Side-chain substitutions in a minibinder against a putative pre-16S rRNA nuclease

The starting design is a 76-residue minibinder that lays two helices against a putative pre-16S rRNA nuclease from Gammaproteobacteria.

Target sequence: MTTPTLILALDFGVKKMGMALGNTLTADARPFDILAMDNGQPDWDNLLGIIEQWRIDVVVVGLPLNMDGTDSMLSKRAAKFARRLAHRLGERHLPVQVYMYDERLSSHEARMMAWERGWIKHERDPIDDVSACLLVDGYFNSPELARYVGSYHDNEQKGKD

Starting design: MTKTEKRIMALAPIIRKLSRKIKKQIDKVIAKAAAGDKKGAEKARKKLKKLLKKHAVHADKFVPAVIKLRDEKANQ

Modelled complex:
Amino acid sequence: MTTPTLILALDFGVKKMGMALGNTLTADARPFDILAMDNGQPDWDNLLGIIEQWRIDVVVVGLPLNMDGTDSMLSKRAAKFARRLAHRLGERHLPVQVYMYDERLSSHEARMMAWERGWIKHERDPIDDVSACLLVDGYFNSPELARYVGSYHDNEQKGKD
Amino acid sequence: MTKTEKRIMALAPIIRKLSRKIKKQIDKVIAKAAAGDKKGAEKARKKLKKLLKKHAVHADKFVPAVIKLRDEKANQ
Repeated sequence: MTTPTLILALDFGVKKMGMALGNTLTADARPFDILAMDNGQPDWDNLLGIIEQWRIDVVVVGLPLNMDGTDSMLSKRAAKFARRLAHRLGERHLPVQVYMYDERLSSHEARMMAWERGWIKHERDPIDDVSACLLVDGYFNSPELARYVGSYHDNEQKGKD
Repeated sequence: MTKTEKRIMALAPIIRKLSRKIKKQIDKVIAKAAAGDKKGAEKARKKLKKLLKKHAVHADKFVPAVIKLRDEKANQ
């Protein structure tokens, strides 16, 4: 058999980040972990170590746009985080592709209703990595809608050709 | 099939079945929350947590098996 592609989904947050691990064989994801974030910054050695240890091929970062499709404050920070992640992966020569996925395209309505009812906030810890699972599900259903971020190293090689 | 491939293929359908149950349970939690049924939503959420734990048991075996298969093929 060909080996499955391993996918790590990141539900970016300024104080914590939910993580889910998915694969192309089962076409699903499982909750993996919730990382502490310091004003939108992870322990980079820890995050990059997880990506390397679990041999992640693809990282998908959620893009939390406003309902009208405009950038929110959080979406701008998520995009900056994704670019920084791609750069650091490139510095370590890890052949990991980084994408962003519009969270409105993955179970968006369901998450909005849960937020409006308040129950997600009271049960955040398990829900945060479940939210990352929904992001993987959206990516699998409509991967052509993902926005490629890439790594600095990968982009440099493409530019030289 | 190799022993590692057989292990992966045995785990995959179990994981897929649990994943389908989890997706349905998420929908149930959301539907009860939308209907204003706070007690029903909380009960459905607790059931979702149990399903996620069951899924994790099998998924925690699956990912290392995929990594092992990659190592085996890299050495061929």

Helix 1 runs from the target's M1 past L25, T26 and D28 to W119. Helix 2 returns across the target's P31, R30, W54 and R55, ending beside M1. All structures and effects on binding described here are computational predictions, not measurements.

1. R70V/D71S is expected to hurt. Late in helix 2, R70 and D71 form salt bridges with the target's D57 and R55, respectively, and R70 also hydrogen-bonds to target backbone. The variant has no reliable pose, plausibly because short, neutral side chains cannot replace these pairings. The starting design remains the running best.

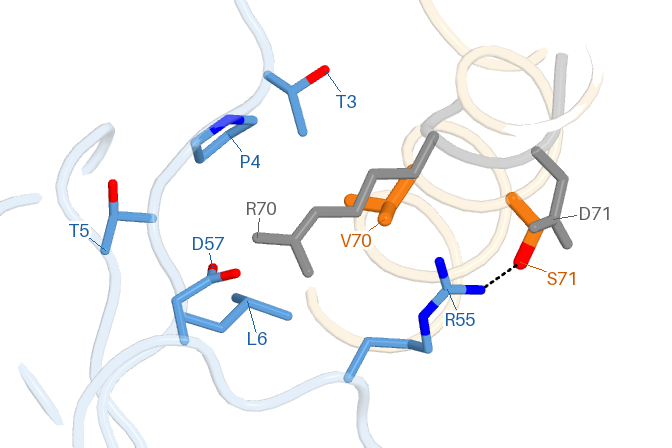
R70V/D71S near target R55 and D57, with old side chains gray, new ones orange and target residues blue. The close-ups each come from a single predicted structure, whose polar contacts are dashed; some don't hold up in repeat predictions, and the text doesn't count them.

2. K49F is expected to help, and it enters the running best. In helix 2, lysine only grazes the target's P126, whereas phenylalanine rests against it, probably because a flat, nonpolar ring suits the proline surface. Binder I30 and R45 also gain contacts with target A114 and H122, respectively.

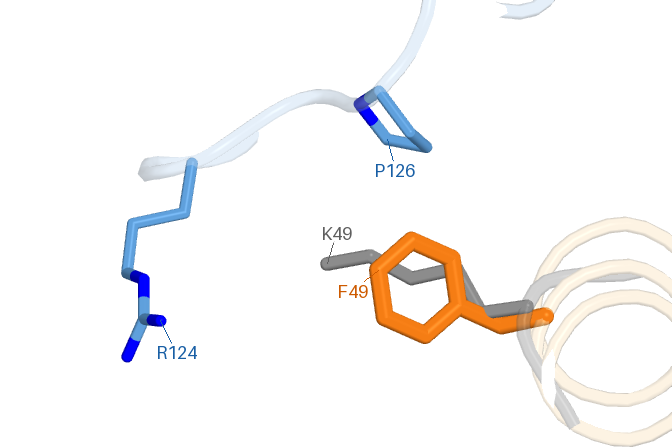
K49F beside target R124 and P126.

3. R16Y/R45N is expected to hurt badly. R16 in helix 1 hydrogen-bonds to the backbone of target L25, while R45 in helix 2 lies against target W115 and H122 and pairs with D125. No dependable pose emerges without these long, charged side chains, and either loss could be responsible.

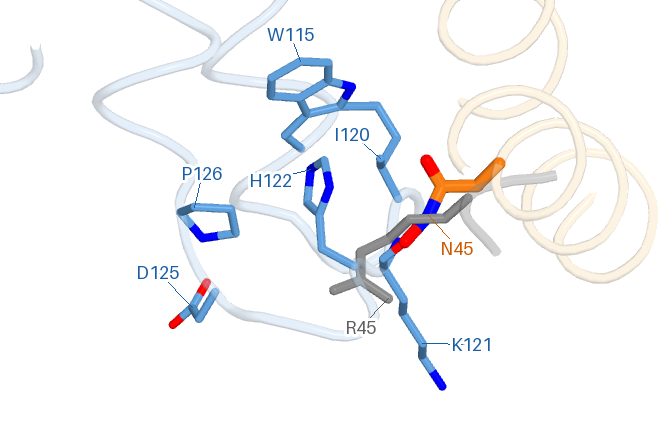
R45N among target W115, H122 and D125.

4. A33Q is expected to hurt. This helix 1 alanine sits against the target's W119, where a longer, polar side chain may not fit. The variant's placement is too uncertain to confirm that.

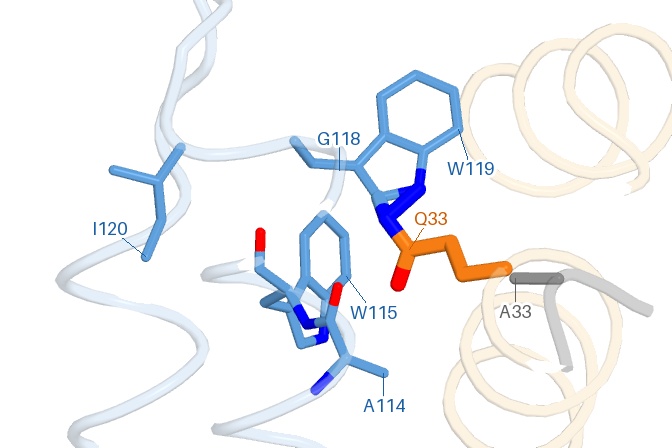
A33Q near target W115 and W119.

5. With S19R/D60K, the expected harm is large. S19 in helix 1 hydrogen-bonds to target D28, and D60 in helix 2 forms a salt bridge with target R30. No credible pose results. Arginine may crowd the serine's site and lysine may repel R30, but the effects cannot be separated.

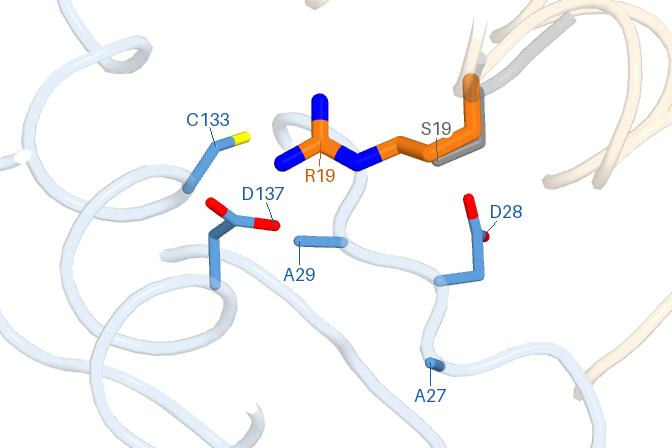
S19R near target D28 and D137.

6. D60E alone is expected to hurt. Glutamate keeps the charge that pairs with target R30, yet the complex cannot be placed with confidence. This suggests that the salt bridge depends on aspartate's shorter reach.

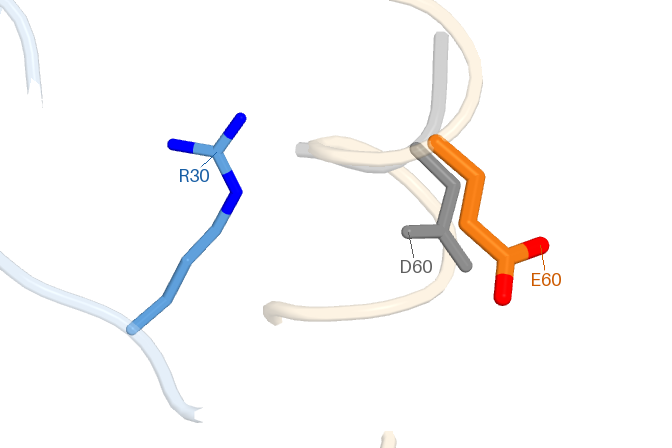
D60E beside target R30.

7. E42R/A59D is expected to help, and both helix 2 substitutions are carried forward. D59 keeps alanine's packing against target R30 and adds a salt bridge to it. E42 has no steady partner, and R42 merely brushes target I120, while binder R45 loses target H122. The new bridge is the more apparent explanation, although neither substitution is tested alone.

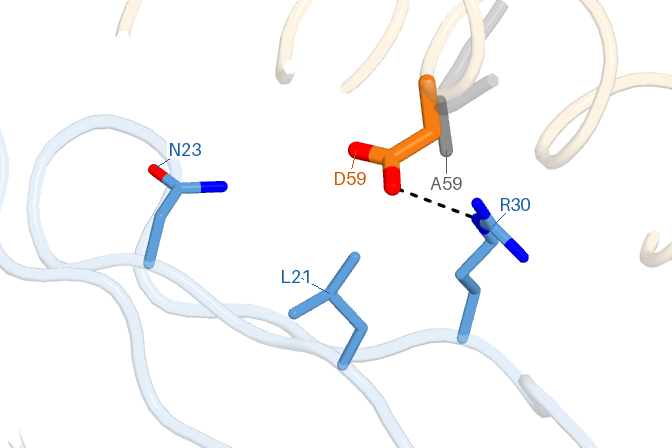
A59D near target L21, N23 and R30.

8. R70K is expected to help greatly and joins the running best. Lysine retains the salt bridge with target D57 and the packing against T3 and L6. It exchanges arginine's hydrogen bonds to the backbone of target P4 and R55 for packing against R55. The slimmer cation may fit better, though the contacts do not explain so large a gain.

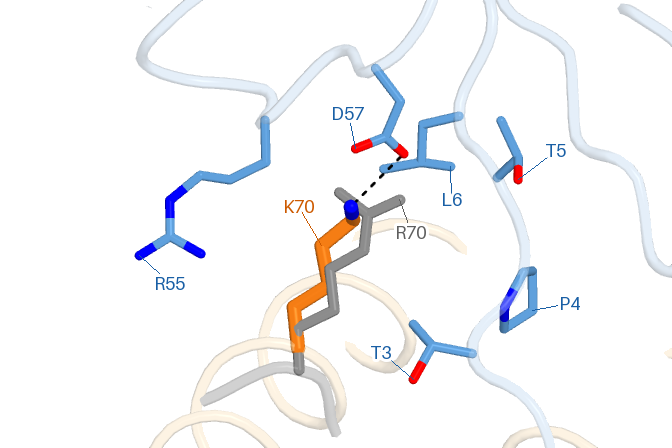
R70K among target T3, L6, R55 and D57.

9. I67N is expected to hurt. In helix 2, isoleucine lies against target W54 and R55. Asparagine stays against R55 but trades the W54 packing for a hydrogen bond to that residue's backbone. Binder F62 and V63 lose target T26 and L21, respectively, and binder K70 approaches the like-charged R55. The new bond apparently does not offset these changes.

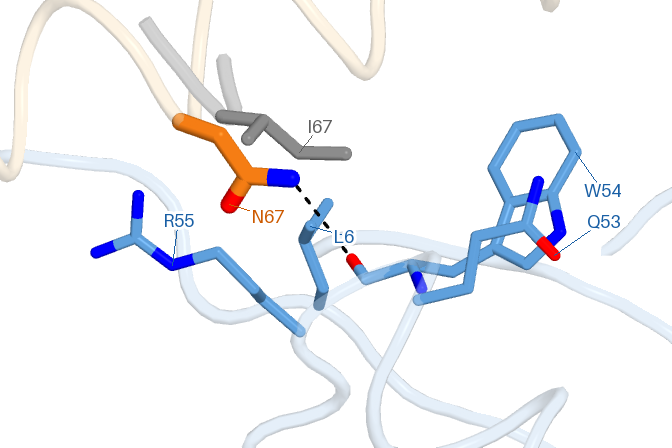
I67N beside target W54 and R55.

10. I30W/I67W is expected to hurt. In helix 1, W30 adds target M112 to isoleucine's contact with R111. W67 keeps the packing against target W54 and R55 and gains backbone hydrogen bonds, but binder V63 loses target L21. The bulky rings may disturb the seating of the helices, with neither identifiable as the cause.

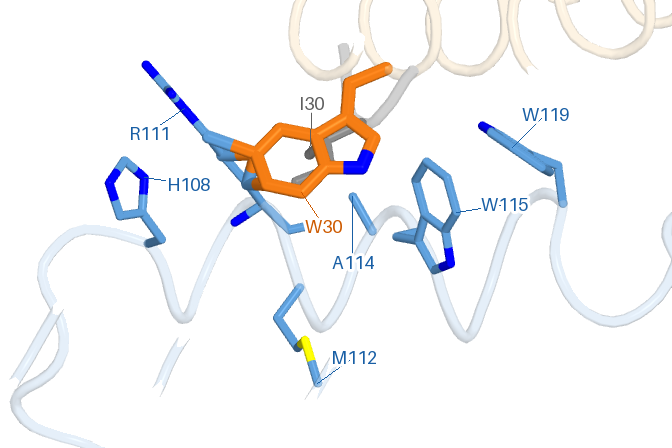
I30W near target R111 and M112.

11. For E5I/R42L, the expectation is that it hurts. E5 in helix 1 packs against target M1 and hydrogen-bonds to its backbone, whereas I5 makes no steady contact, and binder L69 also loses M1. R42, which by now forms a salt bridge with target E123, becomes a leucine lying against W119. Either lost polar interaction could matter.

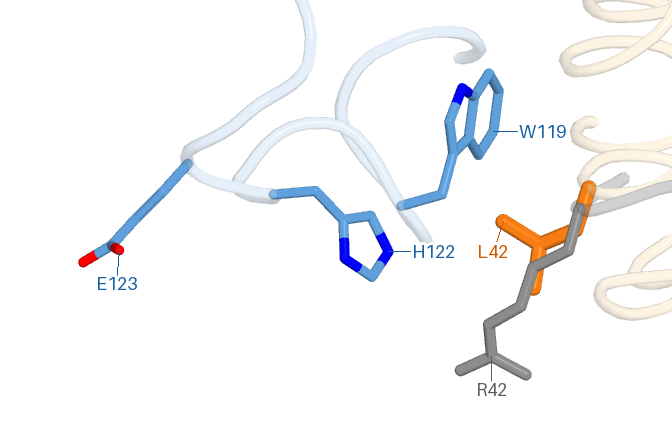
R42L near target W119 and E123.

12. K70R/K73E is expected to hurt severely. The restored arginine still pairs with target D57, but loses L6 and brings its charge close to R55. At the end of helix 2, E73 hydrogen-bonds to target T3 in place of lysine's bond to the M1 backbone. Variant 8 suggests that the reversion contributes, while the share of K73E is unknown.

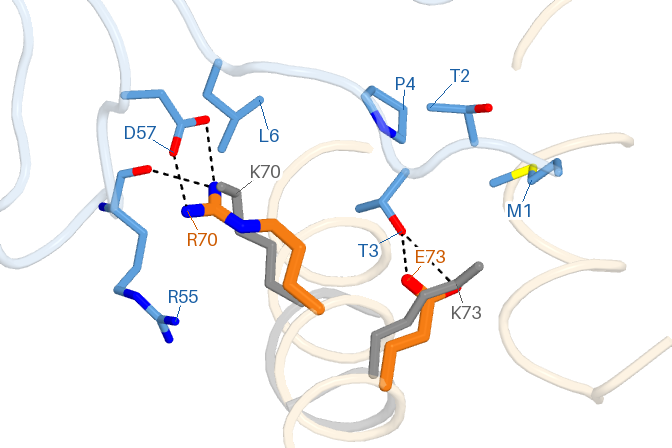
K70R/K73E among target M1, T3, R55 and D57.

13. I30F is expected to hurt. Isoleucine contacts target R111, and phenylalanine reaches A114 and W115 as well. The added packing does not explain the decline, but both variants with an aromatic residue here fare worse, so bulk may be poorly accommodated.

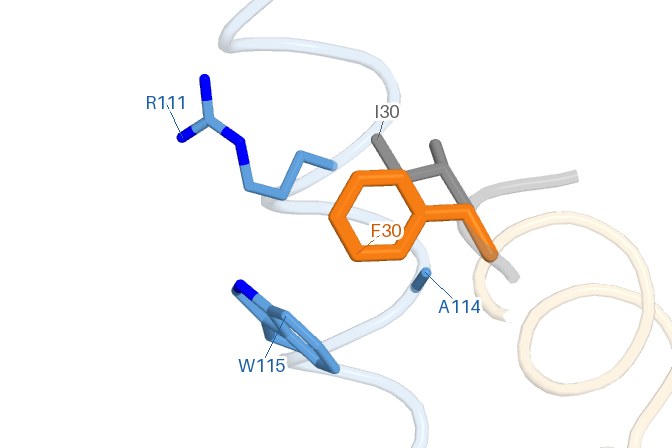
I30F beside target R111, A114 and W115.

14. L48K is expected to hurt considerably. This helix 2 leucine rests on target W115, whereas lysine hydrogen-bonds to the backbone of E116 and lies against R117. The binder shifts: its K23 and D27 lose salt bridges to target D137 and R111, its V29 leaves W115, and its D59 nears the like-charged target D28. Placing a charge at a nonpolar contact probably drives the displacement.

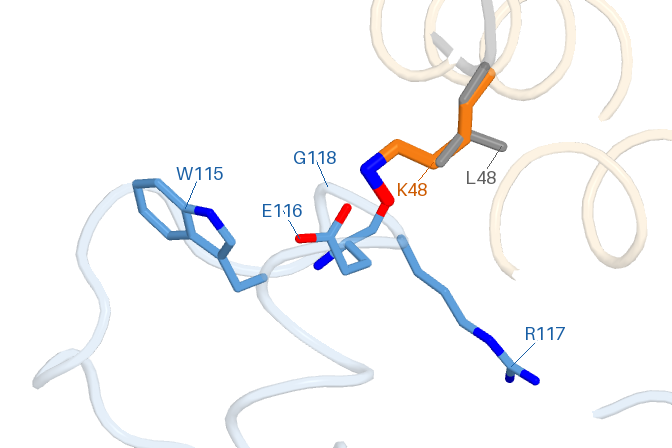
L48K near target W115, E116 and R117, with the old binder laid onto the new pose.

15. E5F/K73I is expected to do substantial harm. Both new side chains touch target M1, but neither can hydrogen-bond to its backbone as E5 and K73 do. Binder I8 and M9 also lose M1, and V29 loses target W115, although K70 gains a bond to the target's P4 backbone. Nonpolar contact alone seems insufficient to hold the target's terminus.

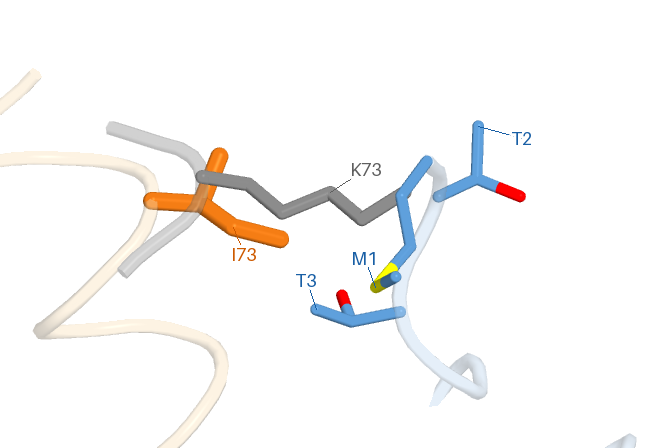
K73I beside target M1, T2 and T3.

16. E5V is expected to hurt. Valine scarcely reaches target M1 and cannot make glutamate's hydrogen bond. This single substitution supports a role for a long, polar side chain here, consistent with variants 11 and 15.

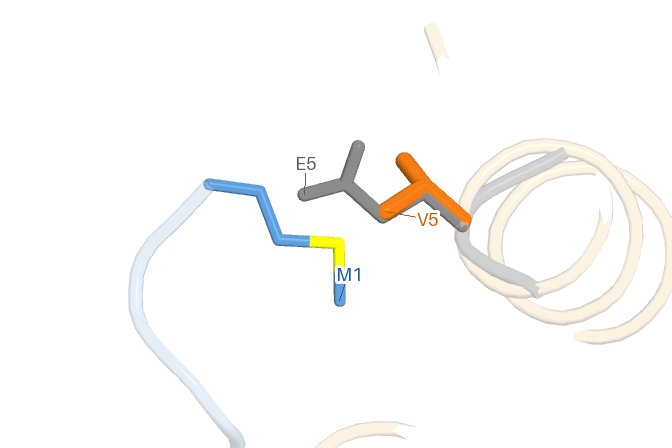
E5V beside target M1.

17. L52W/I67N is expected to help, and both substitutions are kept. In helix 2, L52 contacts only target P31, whereas tryptophan spreads over R30, P31, V130 and C133. N67 replaces isoleucine's packing on target W54 with backbone hydrogen bonds involving W54 and R55. Binder H55 and A56 gain packing against target D28 and R30, while binder K23, D27 and F62 lose target D137, R111 and T26, respectively. Because I67N alone is unfavorable on the same background, the gain points to W52, probably through its broader coverage of a largely nonpolar patch.

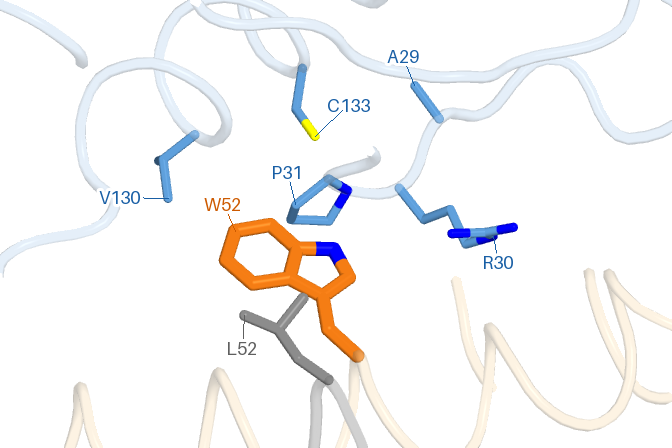
L52W among target R30, P31, V130 and C133.

The best design overall is variant 17, which carries E42R/K49F/L52W/A59D/I67N/R70K. It has a confidently modelled interface and is predicted to bind far better than the starting design.

Final design: MTKTEKRIMALAPIIRKLSRKIKKQIDKVIAKAAAGDKKGARKARKKLFKLWKKHAVHDDKFVPAVNKLKDEKANQ

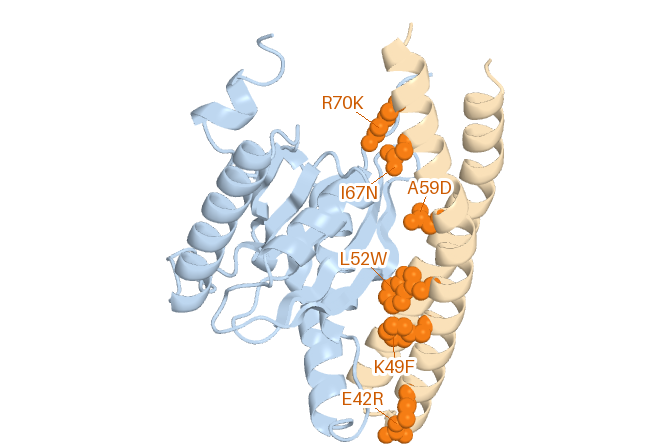
The final complex, with the target pale blue, the binder pale orange and side chains that differ from the start as orange spheres.

Against this target, the predictions favor aromatic side chains at binder positions 49 and 52, covering the surface around target P31, P126 and V130. Target R30 is best met by aspartate at 60, and probably at 59, while target D57 favors lysine over arginine at 70. Glutamate at 5, and possibly lysine at 73, hold the backbone of target M1. Binder R16, S19, R45 and D71 appear worth retaining, although each is changed only alongside another residue.

The predictions disfavor aromatic bulk at binder position 30, glutamine in place of A33, lysine in place of L48, a longer acid at 60 and nonpolar replacements for E5. Asparagine at 67 is tolerated alongside W52 but has no demonstrated benefit of its own.